# Side-chain changes in a minibinder for ATP synthase subunit delta

A protein surface that mixes hydrocarbon with charge poses a double problem: a binder must cover the nonpolar groups without leaving their polar neighbours deprived of both water and partners. The site considered here, on ATP synthase subunit delta from Coriobacteriales, is such a surface, assembled from helices, strands and loops.

The target sequence, which may be one domain of the protein, is: MATSNRMEKDKVETYARTLLEAARAEGREKRDLRALDGLADALGELSDTLKVILERGDEQLLPDIAQRYSALFHAEVDVVAVDVTTAIPLDDDLREEVEEFLTVEYDKPVFVVEHVDPSIIGGIIFNARGERRDASVRTQLENARRVLKAKGGE

The starting minibinder, of 87 residues, is: GPEEARELIAQKNAAVERGKAAPSVTDEEKASFQTLHLQAYDIIQGLLKQAEDEGDPDLMAEAEELLIAANKAKIKWYLVVMAKERQ

Computed backbone of the complex, before any changes:
Amino acid sequence: MATSNRMEKDKVETYARTLLEAARAEGREKRDLRALDGLADALGELSDTLKVILERGDEQLLPDIAQRYSALFHAEVDVVAVDVTTAIPLDDDLREEVEEFLTVEYDKPVFVVEHVDPSIIGGIIFNARGERRDASVRTQLENARRVLKAKGGE
Amino acid sequence: GPEEARELIAQKNAAVERGKAAPSVTDEEKASFQTLHLQAYDIIQGLLKQAEDEGDPDLMAEAEELLIAANKAKIKWYLVVMAKERQ
Repeated sequence: MATSNRMEKDKVETYARTLLEAARAEGREKRDLRALDGLADALGELSDTLKVILERGDEQLLPDIAQRYSALFHAEVDVVAVDVTTAIPLDDDLREEVEEFLTVEYDKPVFVVEHVDPSIIGGIIFNARGERRDASVRTQLENARRVLKAKGGE
Repeated sequence: GPEEARELIAQKNAAVERGKAAPSVTDEEKASFQTLHLQAYDIIQGLLKQAEDEGDPDLMAEAEELLIAANKAKIKWYLVVMAKERQ
């Protein structure tokens, strides 16, 4: 038992060093750190089913499992997918406000697909069910320029 | 400066709260909010440029926080307007 625990600690150190050296050789240390943190978070939050998949050595199936999960989700869960574009990422509190608003709007649960596009300058764009609602600063400035051009053309 | 931007953002947040409490939002209120946003945006863009030119990381962080706050208020305002126009 004590020898097994020491062997596990040695493995952890070895894998960590190996991952860092490989990332350093390709200049991707920060990207790989971020990926590892995301993976660790996902493993801590996922269901007991995911833990069983890993314990059985079935992790090679995970891409196919994710694909099938997505197909079942879209076929069986009645949600509205809404593309939401902002100039700066939504924080957690604002994301919740947006989701609550859209849930009332569509009278269904929503799935927000976030996009960050600084070129809109500010505001928000919603795109769902073939309807686009653009409340961006970019569009407001473009509208103001169009109005001024029409007046100057008189 | 940063204090002027904060004051404008505070005015934007106050407008959001008044809009939530009011039965409707007028075109004059919408235009006033847009003016507040553009004024705050212009100041913040100036601060971002100043921080870059002078290599001032504290000013850069402050300007970025102000930009986030200004955009958050703008989004909240738009949600208020949409909710009131449905009534």

The binder meets the target through its second helix, which includes positions 34 to 41, and its third, which includes positions 67 to 86. Each round alters the parent sequence, meaning the best design so far. All structures and binding outcomes are computed, and none is measured.

## Round 1: Leu38Met and Ile68Thr

Binder Leu38 touches target Leu141, and binder Ile68 touches Ile88 in a target loop. With Leu38Met and Ile68Thr, predicted affinity stays about the same, and the parent sequence is kept. Thr68 still meets Ile88, although binder Leu67 no longer does, and Met38 has no steady partner. These particular contacts appear to allow some latitude.

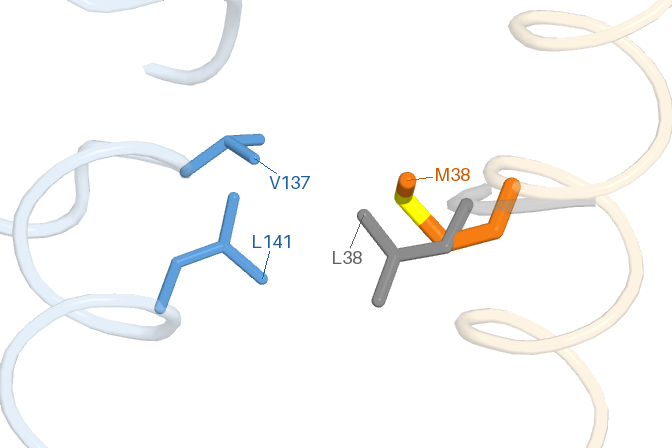
Leu38Met is shown near target Val137 and Leu141, with the old side chain gray, the new one orange and target residues blue. Each close-up shows one of several predicted models, with close polar atoms joined by dashes; the text follows the consensus of the predictions, so the two can differ.

## Round 2: Leu79Ala

Leu79Ala shortens a binder side chain lying against target Glu97, Val98 and Phe101. The result is predicted to bind more loosely than the parent sequence. Ala79 reaches only Phe101, and although binder Arg86 gains hydrogen bonds to the target backbone, these probably cannot replace the lost nonpolar cover.

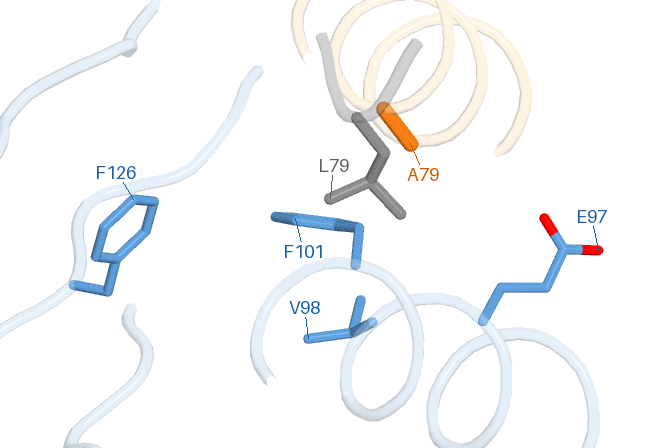
Leu79Ala is shown with target Glu97, Val98, Phe101 and Phe126.

## Round 3: Asn71Ser

Binder Asn71 grazes the target loops at Ala87, Ile88 and Ile121 to Gly123. For Asn71Ser, the prediction is a decline in affinity. Ser71 keeps only a glancing contact with Gly122, which suggests that asparagine usefully fills the space between the loops.

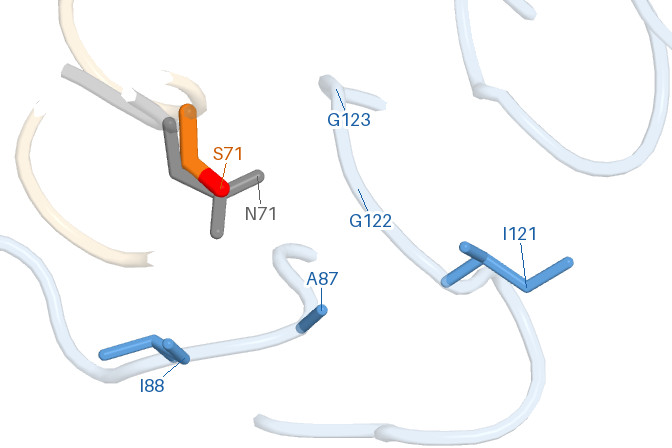
Asn71Ser is shown with target Ala87, Ile88 and Ile121 to Gly123.

## Round 4: Ile68Leu and Met82Leu

Binder Ile68 rests on target Ile88, and binder Met82 on target Phe101 and Arg133. When both become leucine, affinity is expected to decrease. Leu68 only brushes target Ile88 and Pro89, Leu82 adds target Phe126, and binder Ile75 loses target Thr86. Altered shape may be responsible, but the two changes cannot be separated.

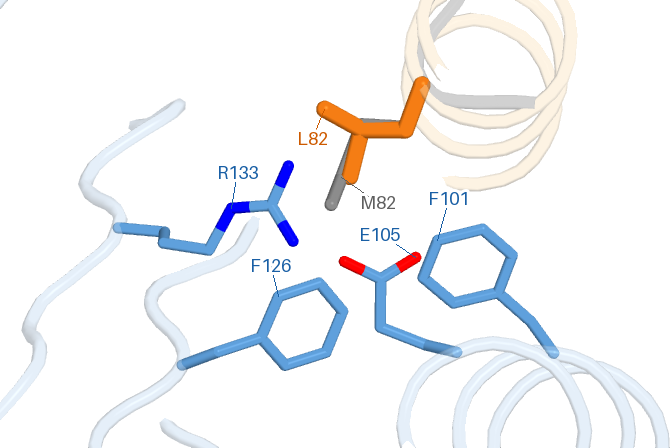
Met82Leu is shown with target Phe101, Glu105, Phe126 and Arg133.

## Round 5: Asn71Val and Lys76Arg

Asn71Val alters the binder residue skimming the target loops, while Lys76Arg replaces a lysine that touches target Leu94 and forms a salt bridge with Glu97. The variant is modelled as a looser binder. Val71 meets target Ile88 and Arg76 keeps both partners, but binder Leu67 and Ile75 lose target Ile88 and Ile124, respectively. Local gains may therefore come at the expense of neighbouring packing.

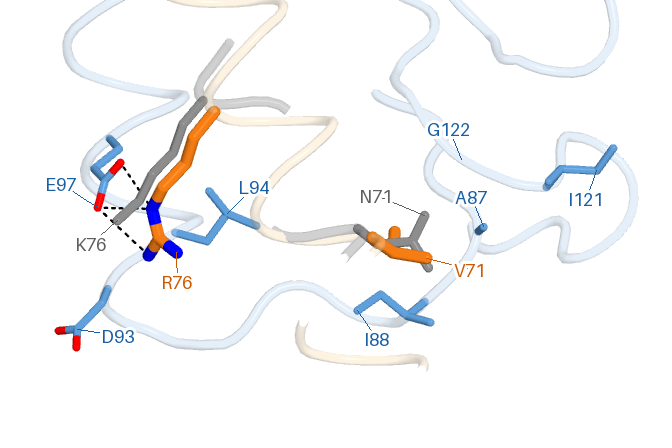
Asn71Val and Lys76Arg are shown with target residues including Ile88, Leu94 and Glu97.

## Round 6: Tyr41Arg and Lys76Arg

Arginine replaces both binder Tyr41, which covers target Ile121, and binder Lys76, beside target Leu94 and Glu97. Computed affinity declines from that of the parent sequence. Arg41 still touches Ile121, while Arg76 keeps the salt bridge but leaves Leu94. A charged group may suit Ile121 less well than a ring does, though neither change is tested alone.

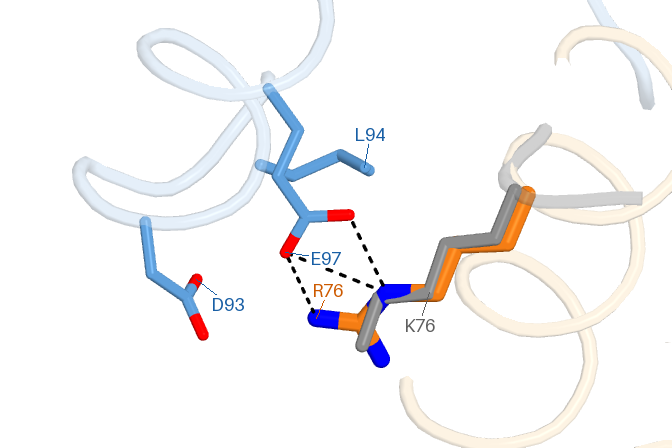
Lys76Arg is shown with target Asp93, Leu94 and Glu97.

## Round 7: Arg86Tyr

Arg86, near the binder's C-terminus, forms a salt bridge with target Glu105. With Arg86Tyr, affinity is predicted to fall. The model cannot place the tyrosine reliably, so its contacts offer no explanation.

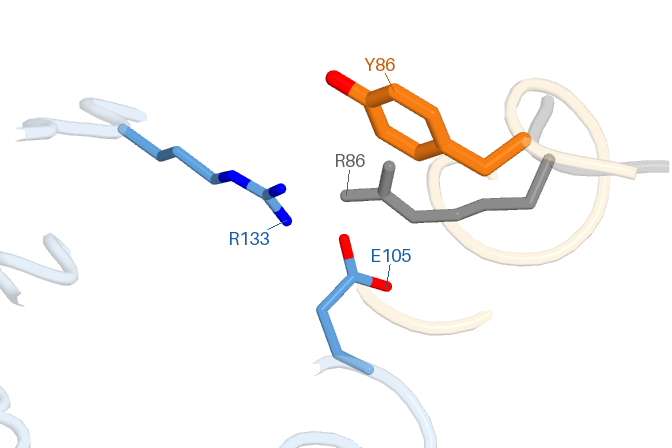
Arg86Tyr is shown with target Glu105 and Arg133.

## Round 8: Met82Ile

Met82Ile puts a branched side chain where the binder's methionine spans target Phe101 and Arg133. The resulting binder is expected to hold the target less tightly. Ile82 retains only Phe101, plausibly because it lacks the reach and flexibility of methionine.

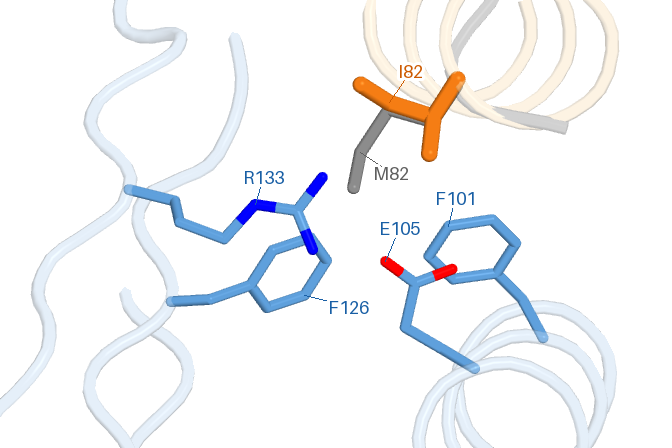
Met82Ile is shown with target Phe101, Glu105, Phe126 and Arg133.

## Round 9: Ala83Trp

Binder Ala83 scarcely reaches target Phe101. For Ala83Trp, the prediction is a large improvement in affinity, and the variant becomes the parent sequence. Trp83 lies across Glu100, Phe101 and Val104 on a target helix. The broad indole probably buries surface that a methyl group leaves open, outweighing losses elsewhere that include the salt bridge from binder Lys76 to target Glu97.

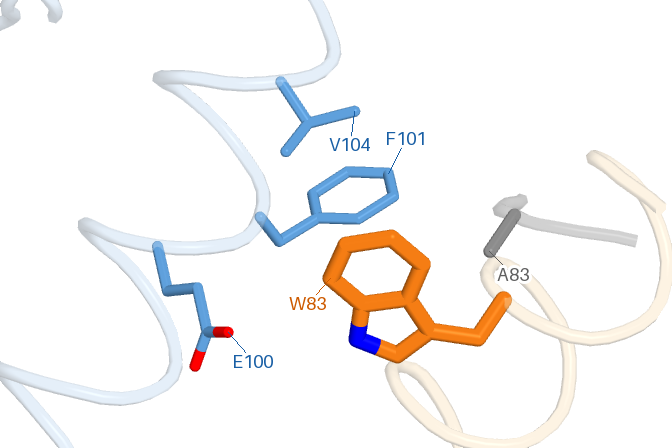
Ala83Trp is shown with target Glu100, Phe101 and Val104.

## Round 10: Tyr41Met and Arg86Glu

Binder Tyr41 contacts target Ile121, and binder Arg86 pairs with target Glu105. With Tyr41Met and Arg86Glu, affinity is expected to drop sharply. Neither new residue can be positioned with confidence. Repulsion between Glu86 and Glu105 is chemically plausible, but the loss of the tyrosine ring may also contribute.

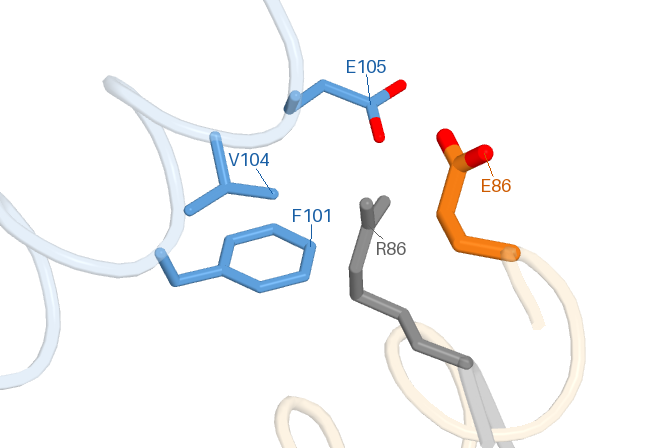
Arg86Glu is shown with target Phe101, Val104 and Glu105.

## Round 11: Ile68Trp

Ile68Trp enlarges a binder side chain resting on target Ile88. The variant is predicted to bind about as tightly as the parent sequence, which is kept. Trp68 touches target Ile88 and Asp91 and hydrogen-bonds to the Pro89 backbone, while binder Lys72 and Lys76 gain salt bridges and Leu67 loses its contact. The added polar interactions may do little more than repay the cost of displacing water.

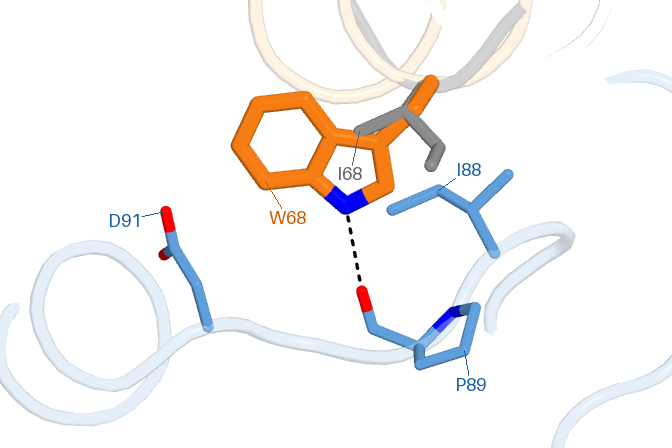
Ile68Trp is shown with target Ile88, Pro89 and Asp91.

## Round 12: Lys72Phe

Binder Lys72 forms a salt bridge with target Asp91 and leans on Leu94. Lys72Phe brings a decline in computed affinity. Phe72 touches target Ile88, Leu90, Asp91 and Leu94, but this wider contact probably crowds the aspartate while depriving it of a countercharge.

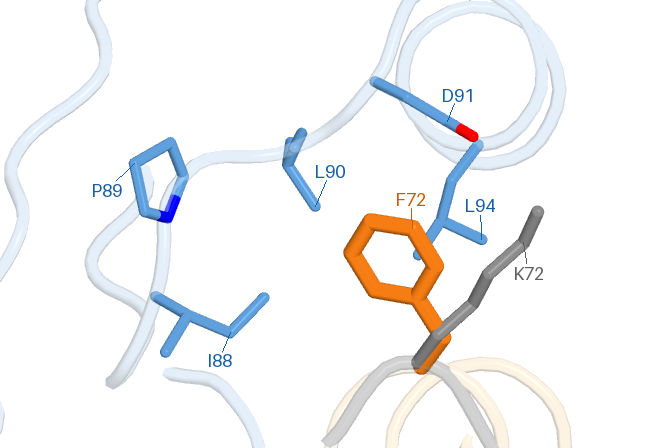
Lys72Phe is shown with target Ile88 to Asp91 and Leu94.

## Round 13: Gln34Leu and Leu67Tyr

Binder Gln34 touches and hydrogen-bonds to target Gln140, and binder Leu67 meets target Ile88. With Gln34Leu and Leu67Tyr, affinity is predicted to increase, and both changes enter the parent sequence. Leu34 gives up the hydrogen bond but lies against target Val137 as well as Gln140, while Tyr67 stays on Ile88. Better nonpolar cover is a likely reason, although either change could supply it.

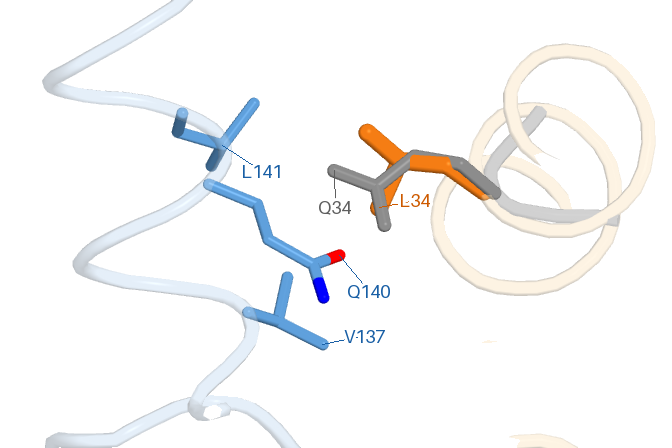
Gln34Leu is shown with target Val137, Gln140 and Leu141.

## Round 14: Leu38Lys

Leu38Lys introduces a charge where the binder's leucine meets target Leu141. The result is modelled as a looser binder than the parent sequence. Lys38 preserves the contact, and binder Leu34 now shares it, so the penalty probably comes from holding an ammonium group beside hydrocarbon.

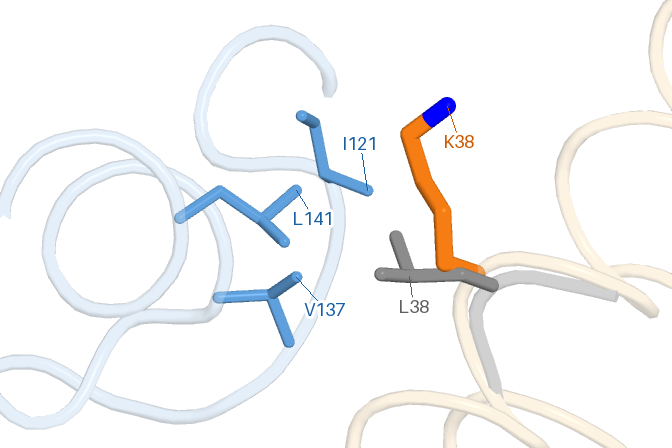
Leu38Lys is shown with target Ile121, Val137 and Leu141.

## Round 15: Arg86Met

Arg86Met removes the binder charge that pairs with target Glu105. Predicted affinity shows no real departure from the parent sequence, and arginine is retained. Met86 settles against target Phe101, Val104 and Glu105, suggesting that packing can stand in for the salt bridge, at least with binder Trp83 present.

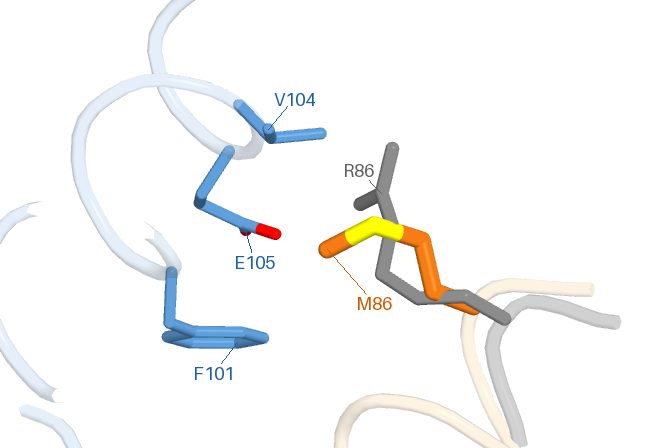
Arg86Met is shown with target Phe101, Val104 and Glu105.

## Round 16: Leu34Val

Binder Leu34 lies against target Val137 and Gln140. With Leu34Val, affinity is expected to hold roughly steady, and leucine stays. Val34 only skims Gln140, and binder Lys74 loses its hydrogen bond to that residue. Binder Leu38, however, picks up Val137, which may compensate.

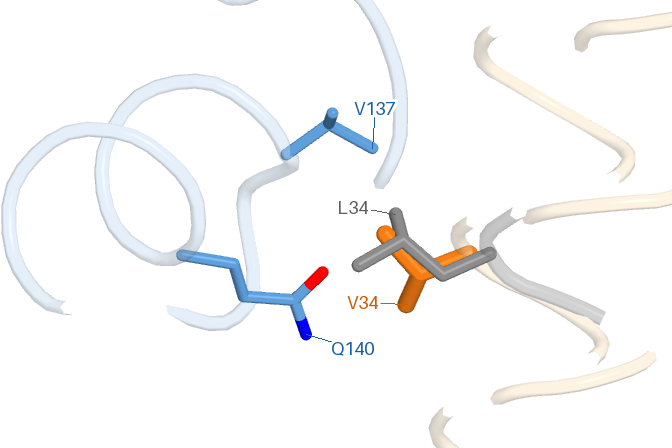
Leu34Val is shown with target Val137 and Gln140.

## Round 17: Leu38His

Leu38His places a polar ring at the binder's contact with target Leu141. This variant is predicted to bind far more loosely. His38 finds no lasting partner, and binder His37 loses its hydrogen bond to the backbone of target Ile121. Since methionine also loses Leu141 in round 1 without evident cost, the polarity and rigid shape of histidine are likelier causes than that missing contact.

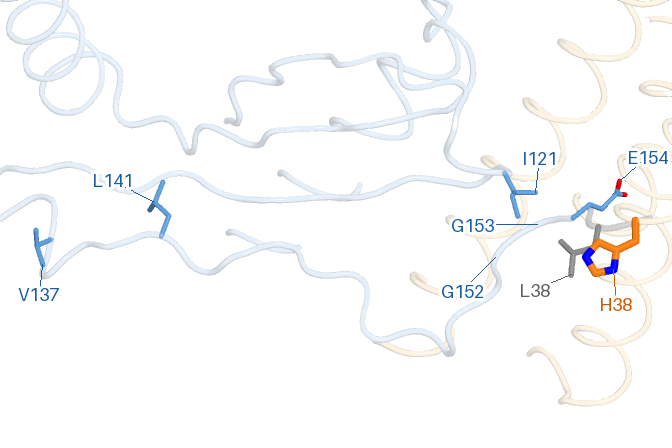
Leu38His is shown with target residues including Ile121, Val137 and Leu141.

## Round 18: Tyr78Glu

Binder Tyr78 sits on Ile124, Phe126 and Ala135 in the target's strands. For Tyr78Glu, the prediction is an improvement in affinity, and the change is carried forward. Glu78 keeps Ala135 and hydrogen-bonds to target Gln140. Binder Ile75 also gains target Ile88, and binder Met82 gains target Phe126 and Arg133. Removing the bulky ring may let the third helix seat more closely, while the carboxylate finds a polar partner.

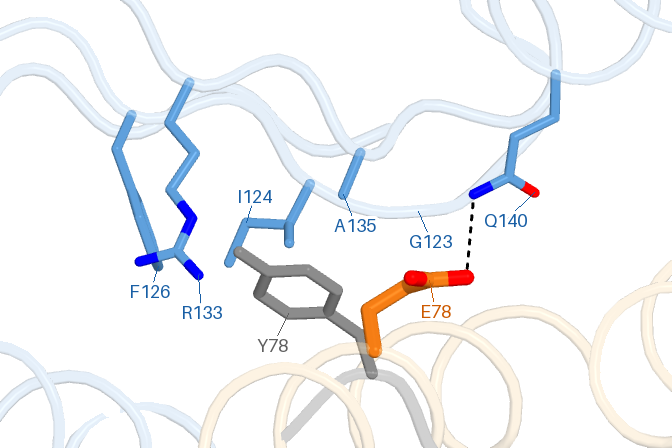
Tyr78Glu is shown with target residues including Ile124, Phe126, Ala135 and Gln140.

## The design with Gln34Leu, Leu67Tyr, Tyr78Glu and Ala83Trp

The best design overall comes from round 18. Its interface is modelled with confidence, and it is predicted to bind far better than the starting minibinder.

Its sequence is: GPEEARELIAQKNAAVERGKAAPSVTDEEKASFLTLHLQAYDIIQGLLKQAEDEGDPDLMAEAEELYIAANKAKIKWELVVMWKERQ

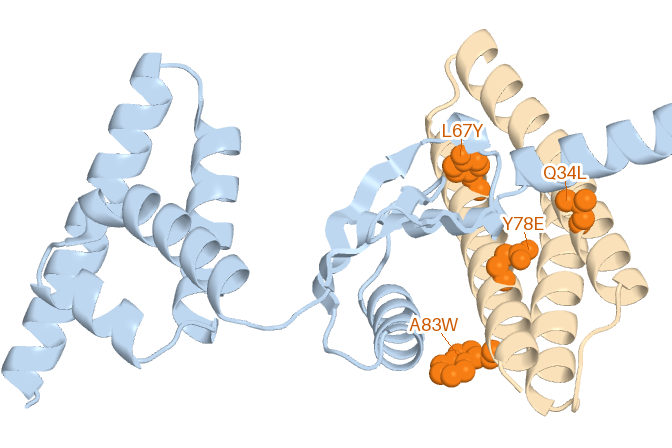
The final complex is shown with the target pale blue, the binder pale orange and the side chains that differ from the start as orange spheres.

## What the target asks of a binder

The predictions favor substantial nonpolar side chains around target Phe101: leucine at binder position 79, flexible methionine at 82 and, most clearly, tryptophan at 83. Earlier in that helix they favor selected polar residues, with glutamate over tyrosine at 78, lysine over phenylalanine at 72 and asparagine over serine at 71. Binder Ile75 and Lys74 also line the interface, but neither is varied.

On the second helix, the predictions favor a nonpolar residue at 38, facing target Leu141. Leucine or valine serves at 34 when Tyr67 is present. Binder Tyr41 and Lys76 are reasonable to keep, although the evidence comes only from paired changes. Position 68 accepts isoleucine or tryptophan, and 86 accepts arginine or methionine.

The predictions disfavor lysine or histidine at 38, alanine at 79, isoleucine at 82, and tyrosine or possibly glutamate at 86. Extra contacts alone do not reliably raise predicted affinity, and the favored side chains appear to be those that match both the shape and the polarity of the surface they face.